# Changing an antibody interface against a HicB-like antitoxin

The target is a bacterial protein containing a HicB-like antitoxin domain.

Target sequence: MAKVKPQFTAVFEKSTKWYIGWVEEIPGVNTQGKTLTEAKKNLKEALAMVLESNREQAHRSHRGQHLIRTLITPATL

Starting antibody Fv, with each chain numbered sequentially: VH: EVQLVESGGGLVQPGGSLRLSCAASGFDLRINLMHWVRQAPGKGLEWVAATFVPRRWKTYADSVKGRFTISADTSKNTAYLQMNSLRAEDTAVYYCARSIYTSKRLEFYWGQGTLVTVSS VL: DIQMTQSPSSLSASVGDRVTITCRASQSIYNLLAWYQQKPGKAPKLLIYSATRLDSGVPSRFSGSRSGTDFTLTISSLQPEDFATYYCQQLYTDYTFGQGTKVEIK

In silico complex, binder last:
């Protein structure tokens, strides 16, 4: 039985005129984009928001920028 | 512009069945996580079920597992909640809701609800 | 299921008071927490998402914070229109709600 792993998997699918992206482990972290690049960018931003720690938030710019870069494995499209 | 309209509520006897509908407009149901949430009279909110159509993924609250089925018809842009073996404690206003992250924000929208009364 | 323990169940406060409502998650949910306001006969309205981020159009007197699995909604100066019931909801897995906090204006 696998133990909890501290990584997240990005999955993308083209559906009609949109690329739909989501985090496999947390499907409620989902997004869209007209291109794969846009959907990937939006998903990374969403994931950064939901993974941000209180410590990271406290050390951020006073202008309220909350950008957290998270490496995740994209799905093959 | 964005709308969620629930329908199909009504009075039903214990042990009966109802199917609720959530007609969506102004957005594509396929790109959203769809939820059903209920609220019994005078009580708090209770999450019931969710579906994410691209994964054909569905999840249910323990209180309704085996009795309720969430589904979607993408050609009609409509989500459904099939409720079987209804009990008095299922009496509630049922809301549908949708969620998606766009442009560094969460969009979370609620319908206005449909009343289900389970009574003899 | 992830249990969300919300407190207090009700409170009374005067206009201008600082109000604090707490939710505690039974396990880590990261920042996957939302706060909602609900007035009688209405659908809930999103206030805070991702634990700390204000939804568009929500007054700046509302704020959210997180310390581990403890989440707080604060109203810095209570207004008459803030009389409502407030709920937290975790959005990590099974989307459970806290029990709610009824805020009554004295």
């Amino acid at each position: 039985m696998a133990k909890v792993k501290p990584q997240f998997t990005a999955v993308f699918e083209k559906s009609t005129k949109w690329y739909i992206g989501w985090v496999e482990e947390i499907p409620g972290v989902n997004t869209q984009g007209k291109t794969l690049t846009e959907a990937k960018k939006n998903l990374k931003e969403a994931l950064a928001m939901v993974l941000e720690s209180n410590r990271e938030q406290a050390h951020r710019s006073h202008r309220g920028q909350h950008l957290i870069r998270t490496l995740i494995t994209p799905a093959t499209l | 512009e964005v709308q969620l309209v629930e329908s199909g509520g009504g009075l039903v006897q214990p042990g009966g069945s109802l199917r609720l509908s959530c007609a969506a407009s102004g957005f594509d149901l396929r790109i959203n996580l769809m939820h059903w949430v209920r609220q019994a009279p005078g009580k708090g909110l209770e999450w019931v079920a969710a579906t994410f159509v691209p994964r054909r993924w569905k999840t249910y609250a323990d209180s309704v597992k085996g009795r309720f089925t969430i589904s979607a018809d993408t050609s009609k842009n409509t989500a459904y909640l099939q409720m079987n073996s209804l009990r008095a404690e299922d009496t509630a206003v049922y809301y549908c809701a949708r969620s998606i992250y766009t442009s560094k924000r969460l969009e979370f929208y609620w319908g206005q609800g449909t009343l289900v009364t389970v009574s003899s | 299921d992830i249990q969300m323990t919300q407190s207090p169940s009700s409170l009374s406060a005067s206009v201008g008071d600082r109000v604090t409502i707490t939710c505690r998650a039974s396990q880590s949910i990261y920042n996957l927490l939302a706060w909602y306001q609900q007035k009688p006969g209405k659908a809930p309205k999103l206030l805070i998402y991702s634990a700390t981020r204000l939804d568009s159009g929500v007054p700046s007197r509302f704020s959210g914070s997180r310390s581990g699995t403890d989440f707080t909604l604060t109203i810095s100066s209570l207004q008459p229109e803030d009389f409502a019931t407030y709920y937290c909801q975790q959005l990590y897995t099974d989307y459970t709600f806290g029990q709610g906090t009824k805020v009554e204006i004295k």

Every structure and shift in binding described here comes from a computer's assessment of the modelled interface, not from measurement.

## Heavy CDR-H3 and the light-chain surface

The first candidate is heavy Y101S. Tyr101, in CDR-H3, lies against the target's Val29, Ala46, Met49 and Val50, while its backbone hydrogen-bonds to target Asn30 and Thr31. The change is predicted to weaken affinity, and the starting design remains the incumbent. The variant cannot be placed reliably on the target. Serine can offer the same backbone bonds, so the likely loss is the ring that covers this hydrophobic patch.

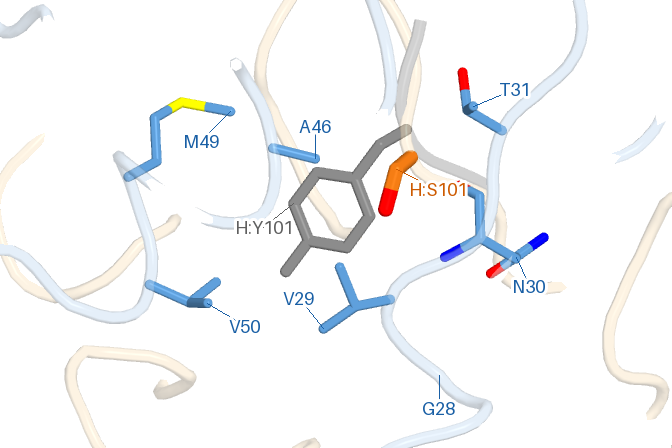
Heavy Y101S overlaid on the earlier pose near target Val29, Ala46, Met49 and Val50, with the old side chain gray, the new one orange and the target blue. Here and below, any dashes link polar atoms that lie close in one sampled model; the text follows the consensus of the predictions, so the two can differ.

The next candidate pairs light Y30I with light Y49K. Tyr30, in CDR-L1, rests on target Phe8 and Leu51, and framework Tyr49 grazes target Met49. With both changes made, binding is expected to fall far below the incumbent's. No dependable pose emerges. Either losing the ring at 30 or putting a charge beside methionine could be responsible.

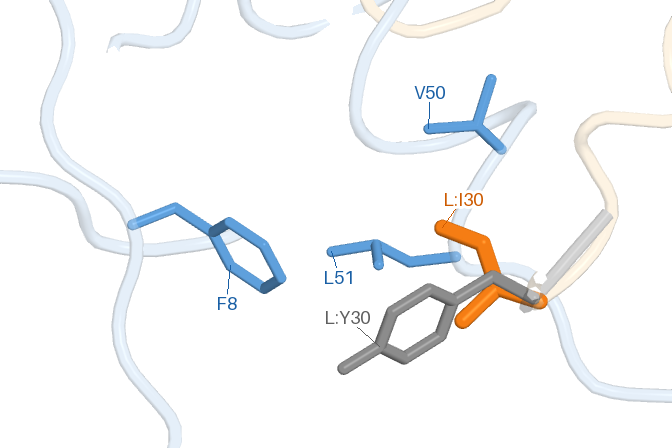
Light Y30I overlaid on the earlier pose, with target Phe8, Val50 and Leu51.

Light R53G changes a CDR-L2 arginine that leans on target Met49 and forms a salt bridge with target Glu52. Set against the incumbent, this candidate is predicted to bind much more weakly. Its position on the target is uncertain. Glycine gives up both the nonpolar stem and the charge, and may also loosen the loop.

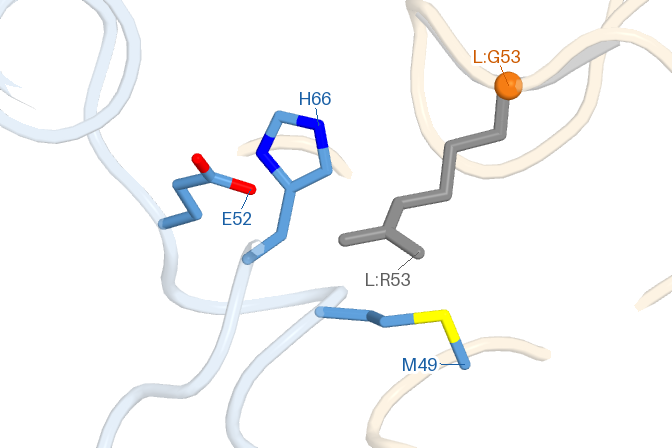
Light R53G overlaid on the earlier pose, with target Met49 and Glu52.

Light S50Y and light L91S come together. Ser50, in CDR-L2, brushes target Met49 and Val50, and Leu91, in CDR-L3, just reaches target Ile26. The pair lowers predicted affinity and is dropped. The complex is too uncertain to read. Tyrosine may crowd the target helix, or serine may leave a gap where leucine sat.

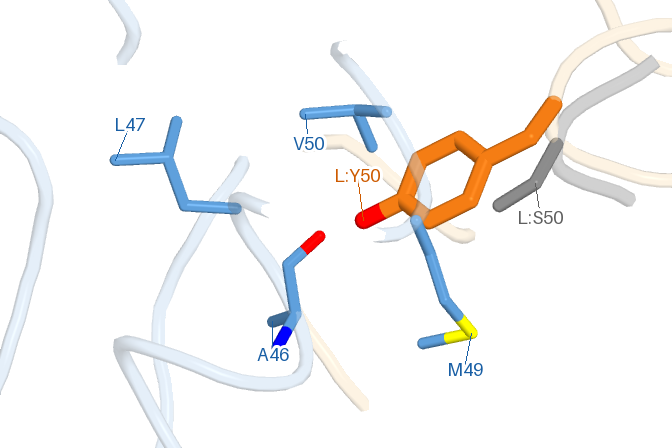
Light S50Y overlaid on the earlier pose, with target Ala46, Met49 and Val50.

The following candidate combines heavy D28G with light L32R. Asp28, in CDR-H1, has no lasting target contact, whereas Leu32, in CDR-L1, sits against target Ile26 and Val50. Binding is expected to decrease sharply relative to the incumbent. There is no trustworthy pose. Burying arginine between hydrophobic residues is the more obvious suspect, although an effect of glycine on its loop cannot be excluded.

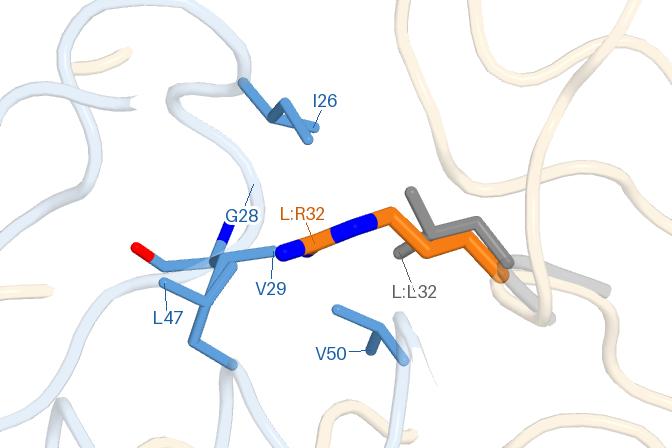
Light L32R overlaid on the earlier pose, with target Ile26, Val29 and Val50.

## CDR-H2 and the light-chain loops

Next come heavy P54Q and heavy R105K. Pro54, in CDR-H2, contacts target Ile20 and Trp22, and Arg105, in CDR-H3, skims target Met49. Candidate and incumbent are predicted to bind about equally, so the incumbent stays.

Gln54 keeps Ile20 and hydrogen-bonds to target Glu13 but leaves Trp22, while Lys105 skims Met49 as before. Heavy Ile31 gains target Trp18 and loses a backbone hydrogen bond to target Asn30, and heavy Lys104 gains one to target Glu45. These gains and losses plausibly cancel.

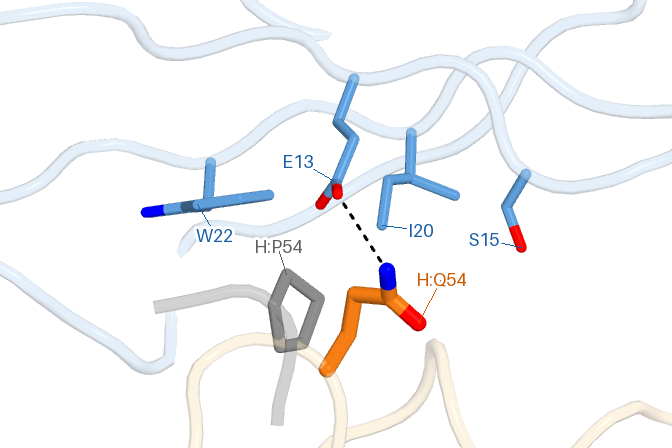
Heavy P54Q with target Glu13, Ser15, Ile20 and Trp22.

Light Y30W replaces the tyrosine lying on target Phe8 and Leu51. Predicted affinity is essentially unchanged, and the change is not kept. Trp30 retains Leu51 but not Phe8. Elsewhere, heavy Arg30 hydrogen-bonds to target Ser15, and light Ser50 settles against target Met49. The position appears to tolerate another aromatic ring without profiting from its extra size.

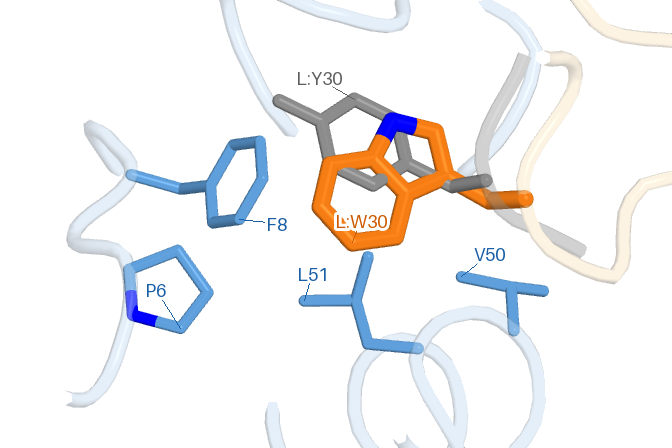
Light Y30W with target Pro6, Phe8, Val50 and Leu51.

Light L91A shortens the leucine at the fringe of target Ile26. With this change alone, binding is expected to drop far below the incumbent's. The variant has no settled pose, and so faint a contact does not explain the loss. Leu91 may instead support the surrounding loops, which would also fit the earlier result with serine here.

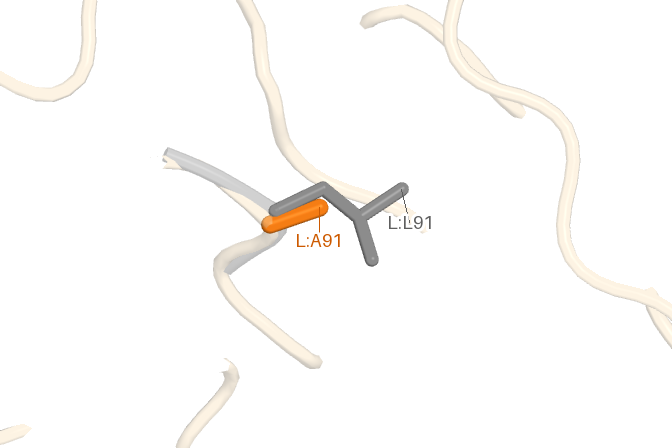
Light L91A overlaid on the earlier pose, with no target residue close enough to be drawn.

Heavy P54W returns to the proline against target Ile20 and Trp22. This candidate is predicted to bind more tightly and becomes the incumbent.

Trp54 keeps both contacts, extends to target Ser15 and hydrogen-bonds to target Glu13. Glutamine also reaches Glu13, so the advantage probably lies in an indole that donates this bond while still covering Trp22.

The surroundings shift too. Heavy Ile31 gains target Trp18, heavy Lys104 makes a backbone hydrogen bond to target Glu45, and light Tyr49 closes on target Met49. Heavy Arg55 and light Asn31 lose hydrogen bonds to the backbone of target Glu24 and Glu52, respectively. Light Arg53 loses its salt bridge, suggesting that the bridge is not its only value.

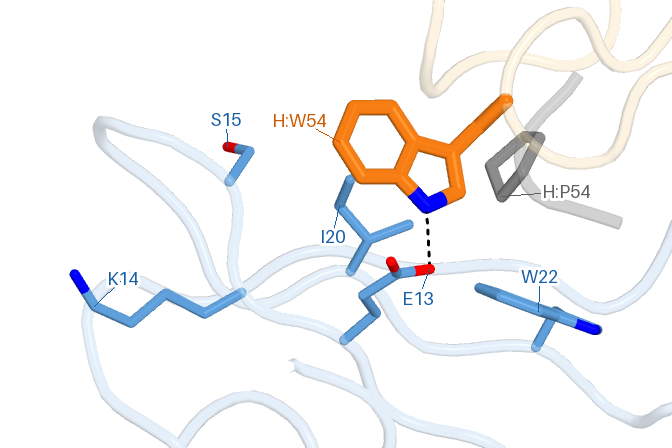
Heavy P54W with target Glu13, Ser15, Ile20 and Trp22.

## CDR-H3 along the target strand

Heavy T102I changes a threonine that only grazes target Thr31. Predicted affinity improves greatly, and this candidate, which retains Trp54, is the new incumbent. Ile102 lies against target Gln32. Both residues branch at the beta carbon, but isoleucine is longer and nonpolar, and it probably covers strand surface that threonine leaves open.

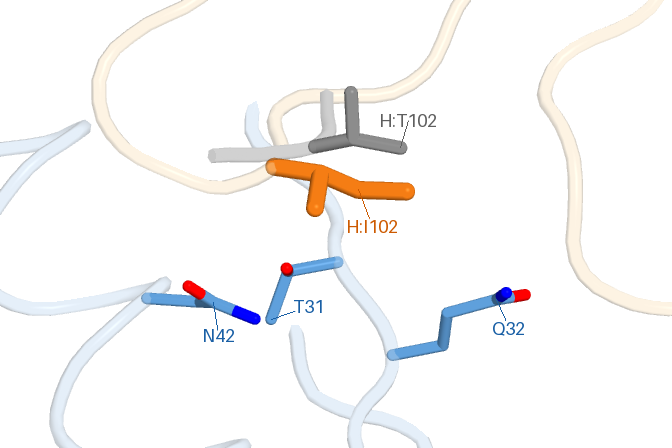
Heavy T102I with target Thr31, Gln32 and Asn42.

Heavy S103G is combined with light Y30R. In the incumbent, Ser103 makes a backbone hydrogen bond to target Asn42, and Tyr30 contacts target Phe8, Val50 and Leu51. Binding is expected to decrease steeply, so neither change is kept. The resulting pose is unreliable. Glycine may loosen CDR-H3, and arginine seems ill suited to a hydrophobic patch that accepts tyrosine or tryptophan, but the effects cannot be separated.

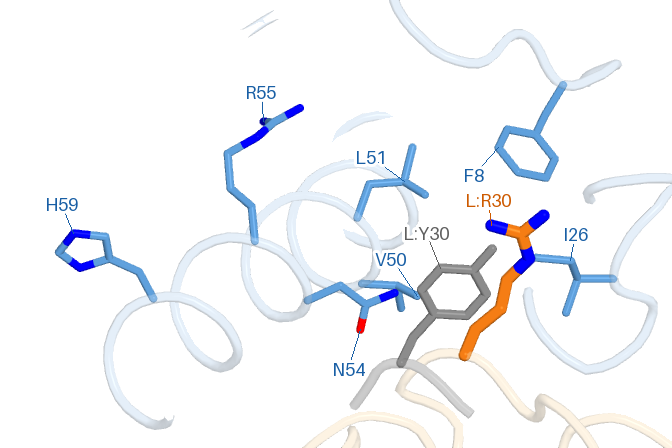
Light Y30R with target Phe8, Val50, Leu51 and Asn54.

Heavy I102V removes one carbon from the side chain resting on target Gln32. Compared with the incumbent, the variant is predicted to bind far more weakly. Val102 makes only glancing contact with target Thr31, Gln32 and Asn42, and light Tyr30 loses target Phe8. Valine is nonpolar yet about the size of threonine, so isoleucine's advantage seems to depend on reach.

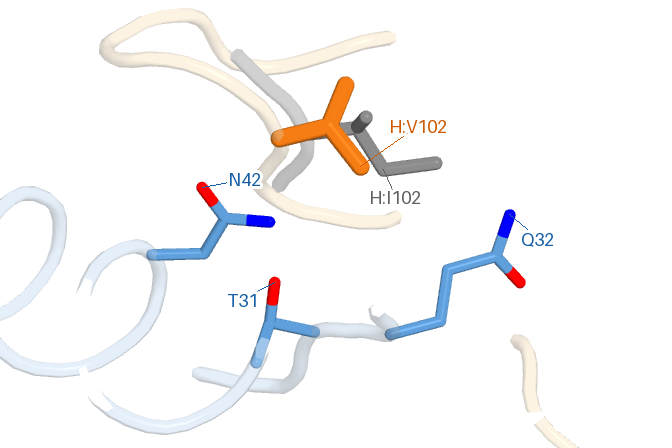
Heavy I102V with target Thr31, Gln32 and Asn42.

Heavy I100L and heavy Y101I alter adjacent residues. Ile100 runs along target Asn30, Thr31 and Gln32. Tyr101 covers target Val29, Ala46 and Met49 and bonds through its backbone to Asn30 and Thr31. Together the changes greatly weaken predicted affinity. No clear binding geometry remains. As with serine at 101, the missing ring may matter, but leucine's different branching at 100 could also contribute.

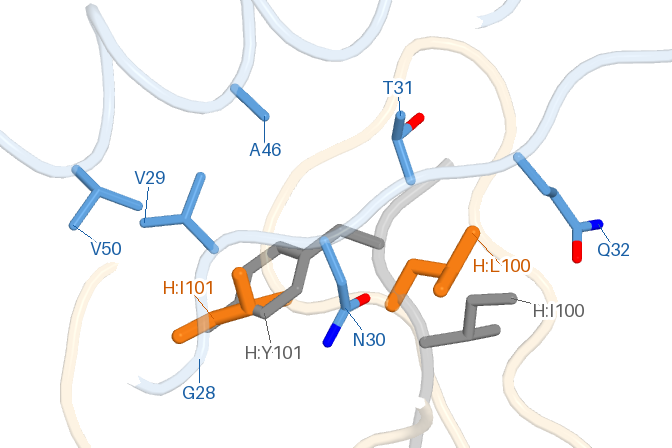
Heavy I100L and Y101I with target Val29, Asn30, Thr31, Gln32, Ala46 and Val50.

Heavy I100P changes only the isoleucine along target Asn30, Thr31 and Gln32. Binding is expected to fall well below the incumbent's, a large loss. The variant cannot be positioned with confidence. Proline offers less reach and restricts the backbone, probably disturbing the hydrogen bonds that neighbouring Ser99 and Tyr101 make to the target strand.

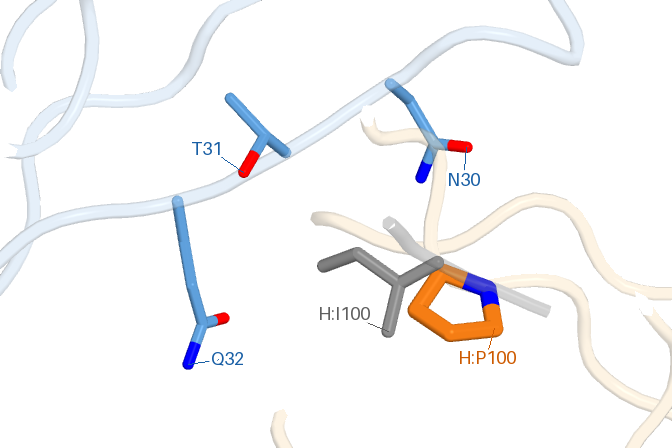
Heavy I100P overlaid on the earlier pose, with target Asn30, Thr31 and Gln32.

## CDR-H1 and CDR-L3

Heavy I31E is paired with light Y95F. Ile31, in CDR-H1, touches target Trp18, Ile20 and Gln32, while Tyr95, in CDR-L3, just brushes target Gly28. This candidate is predicted to bind more tightly than the incumbent and replaces it.

Glu31 gives up Trp18 and Gln32, keeps Ile20 and hydrogen-bonds to target Ser15. Phe95 lies against target Pro27 and Gly28, and heavy Leu33 also gains Gly28. The carboxylate suits a serine hydroxyl, and removing tyrosine's hydroxyl may let the ring sit closer to the loop. Neither change is tried alone, so the credit belongs to the pair.

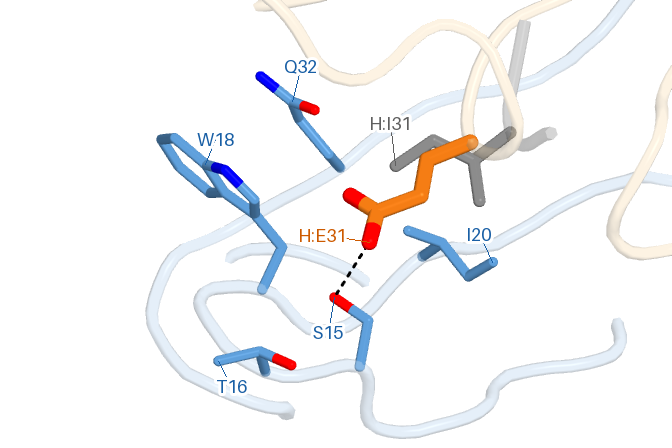
Heavy I31E with target Ser15, Trp18, Ile20 and Gln32.

## What the target wants from a binder

The best design overall carries heavy I31E, P54W and T102I with light Y95F. It is predicted to bind far better than the starting design, and its interface is modelled with confidence.

Final sequence: VH: EVQLVESGGGLVQPGGSLRLSCAASGFDLRENLMHWVRQAPGKGLEWVAATFVWRRWKTYADSVKGRFTISADTSKNTAYLQMNSLRAEDTAVYYCARSIYISKRLEFYWGQGTLVTVSS VL: DIQMTQSPSSLSASVGDRVTITCRASQSIYNLLAWYQQKPGKAPKLLIYSATRLDSGVPSRFSGSRSGTDFTLTISSLQPEDFATYYCQQLYTDFTFGQGTKVEIK

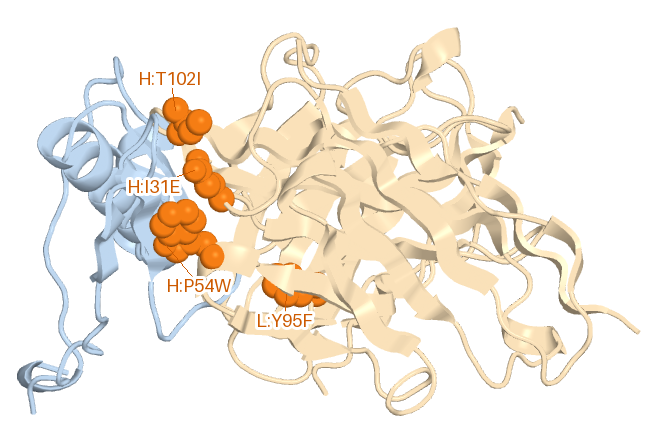
The final complex, with the target pale blue, the binder pale orange and the side chains that differ from the start as orange spheres.

The predictions favor a CDR-H3 whose backbone bonds to the target strand at Asn30 and Thr31. Its preferred side chains are isoleucine at heavy 100, tyrosine at 101 over the hydrophobic patch around target Val29 and Met49, and isoleucine at 102, long enough to reach target Gln32. At heavy 54 they favor tryptophan, which combines a hydrogen bond to target Glu13 with coverage of Ile20 and Trp22. Heavy Glu31 by target Ser15 and light Phe95 by target Pro27 and Gly28 are supported as a pair.

On the light chain, the predictions favor keeping Arg53 beside target Met49 and Glu52, and Leu91 despite its slight contact. An aromatic ring at 30 and leucine at 32 appear to suit the surface formed by target Phe8, Ile26, Val50 and Leu51.

They argue against shortening heavy 101, heavy 102, light 53 or light 91, and against proline at heavy 100. Positive charges facing the hydrophobic patches also look unfavorable, though that evidence comes only from paired changes.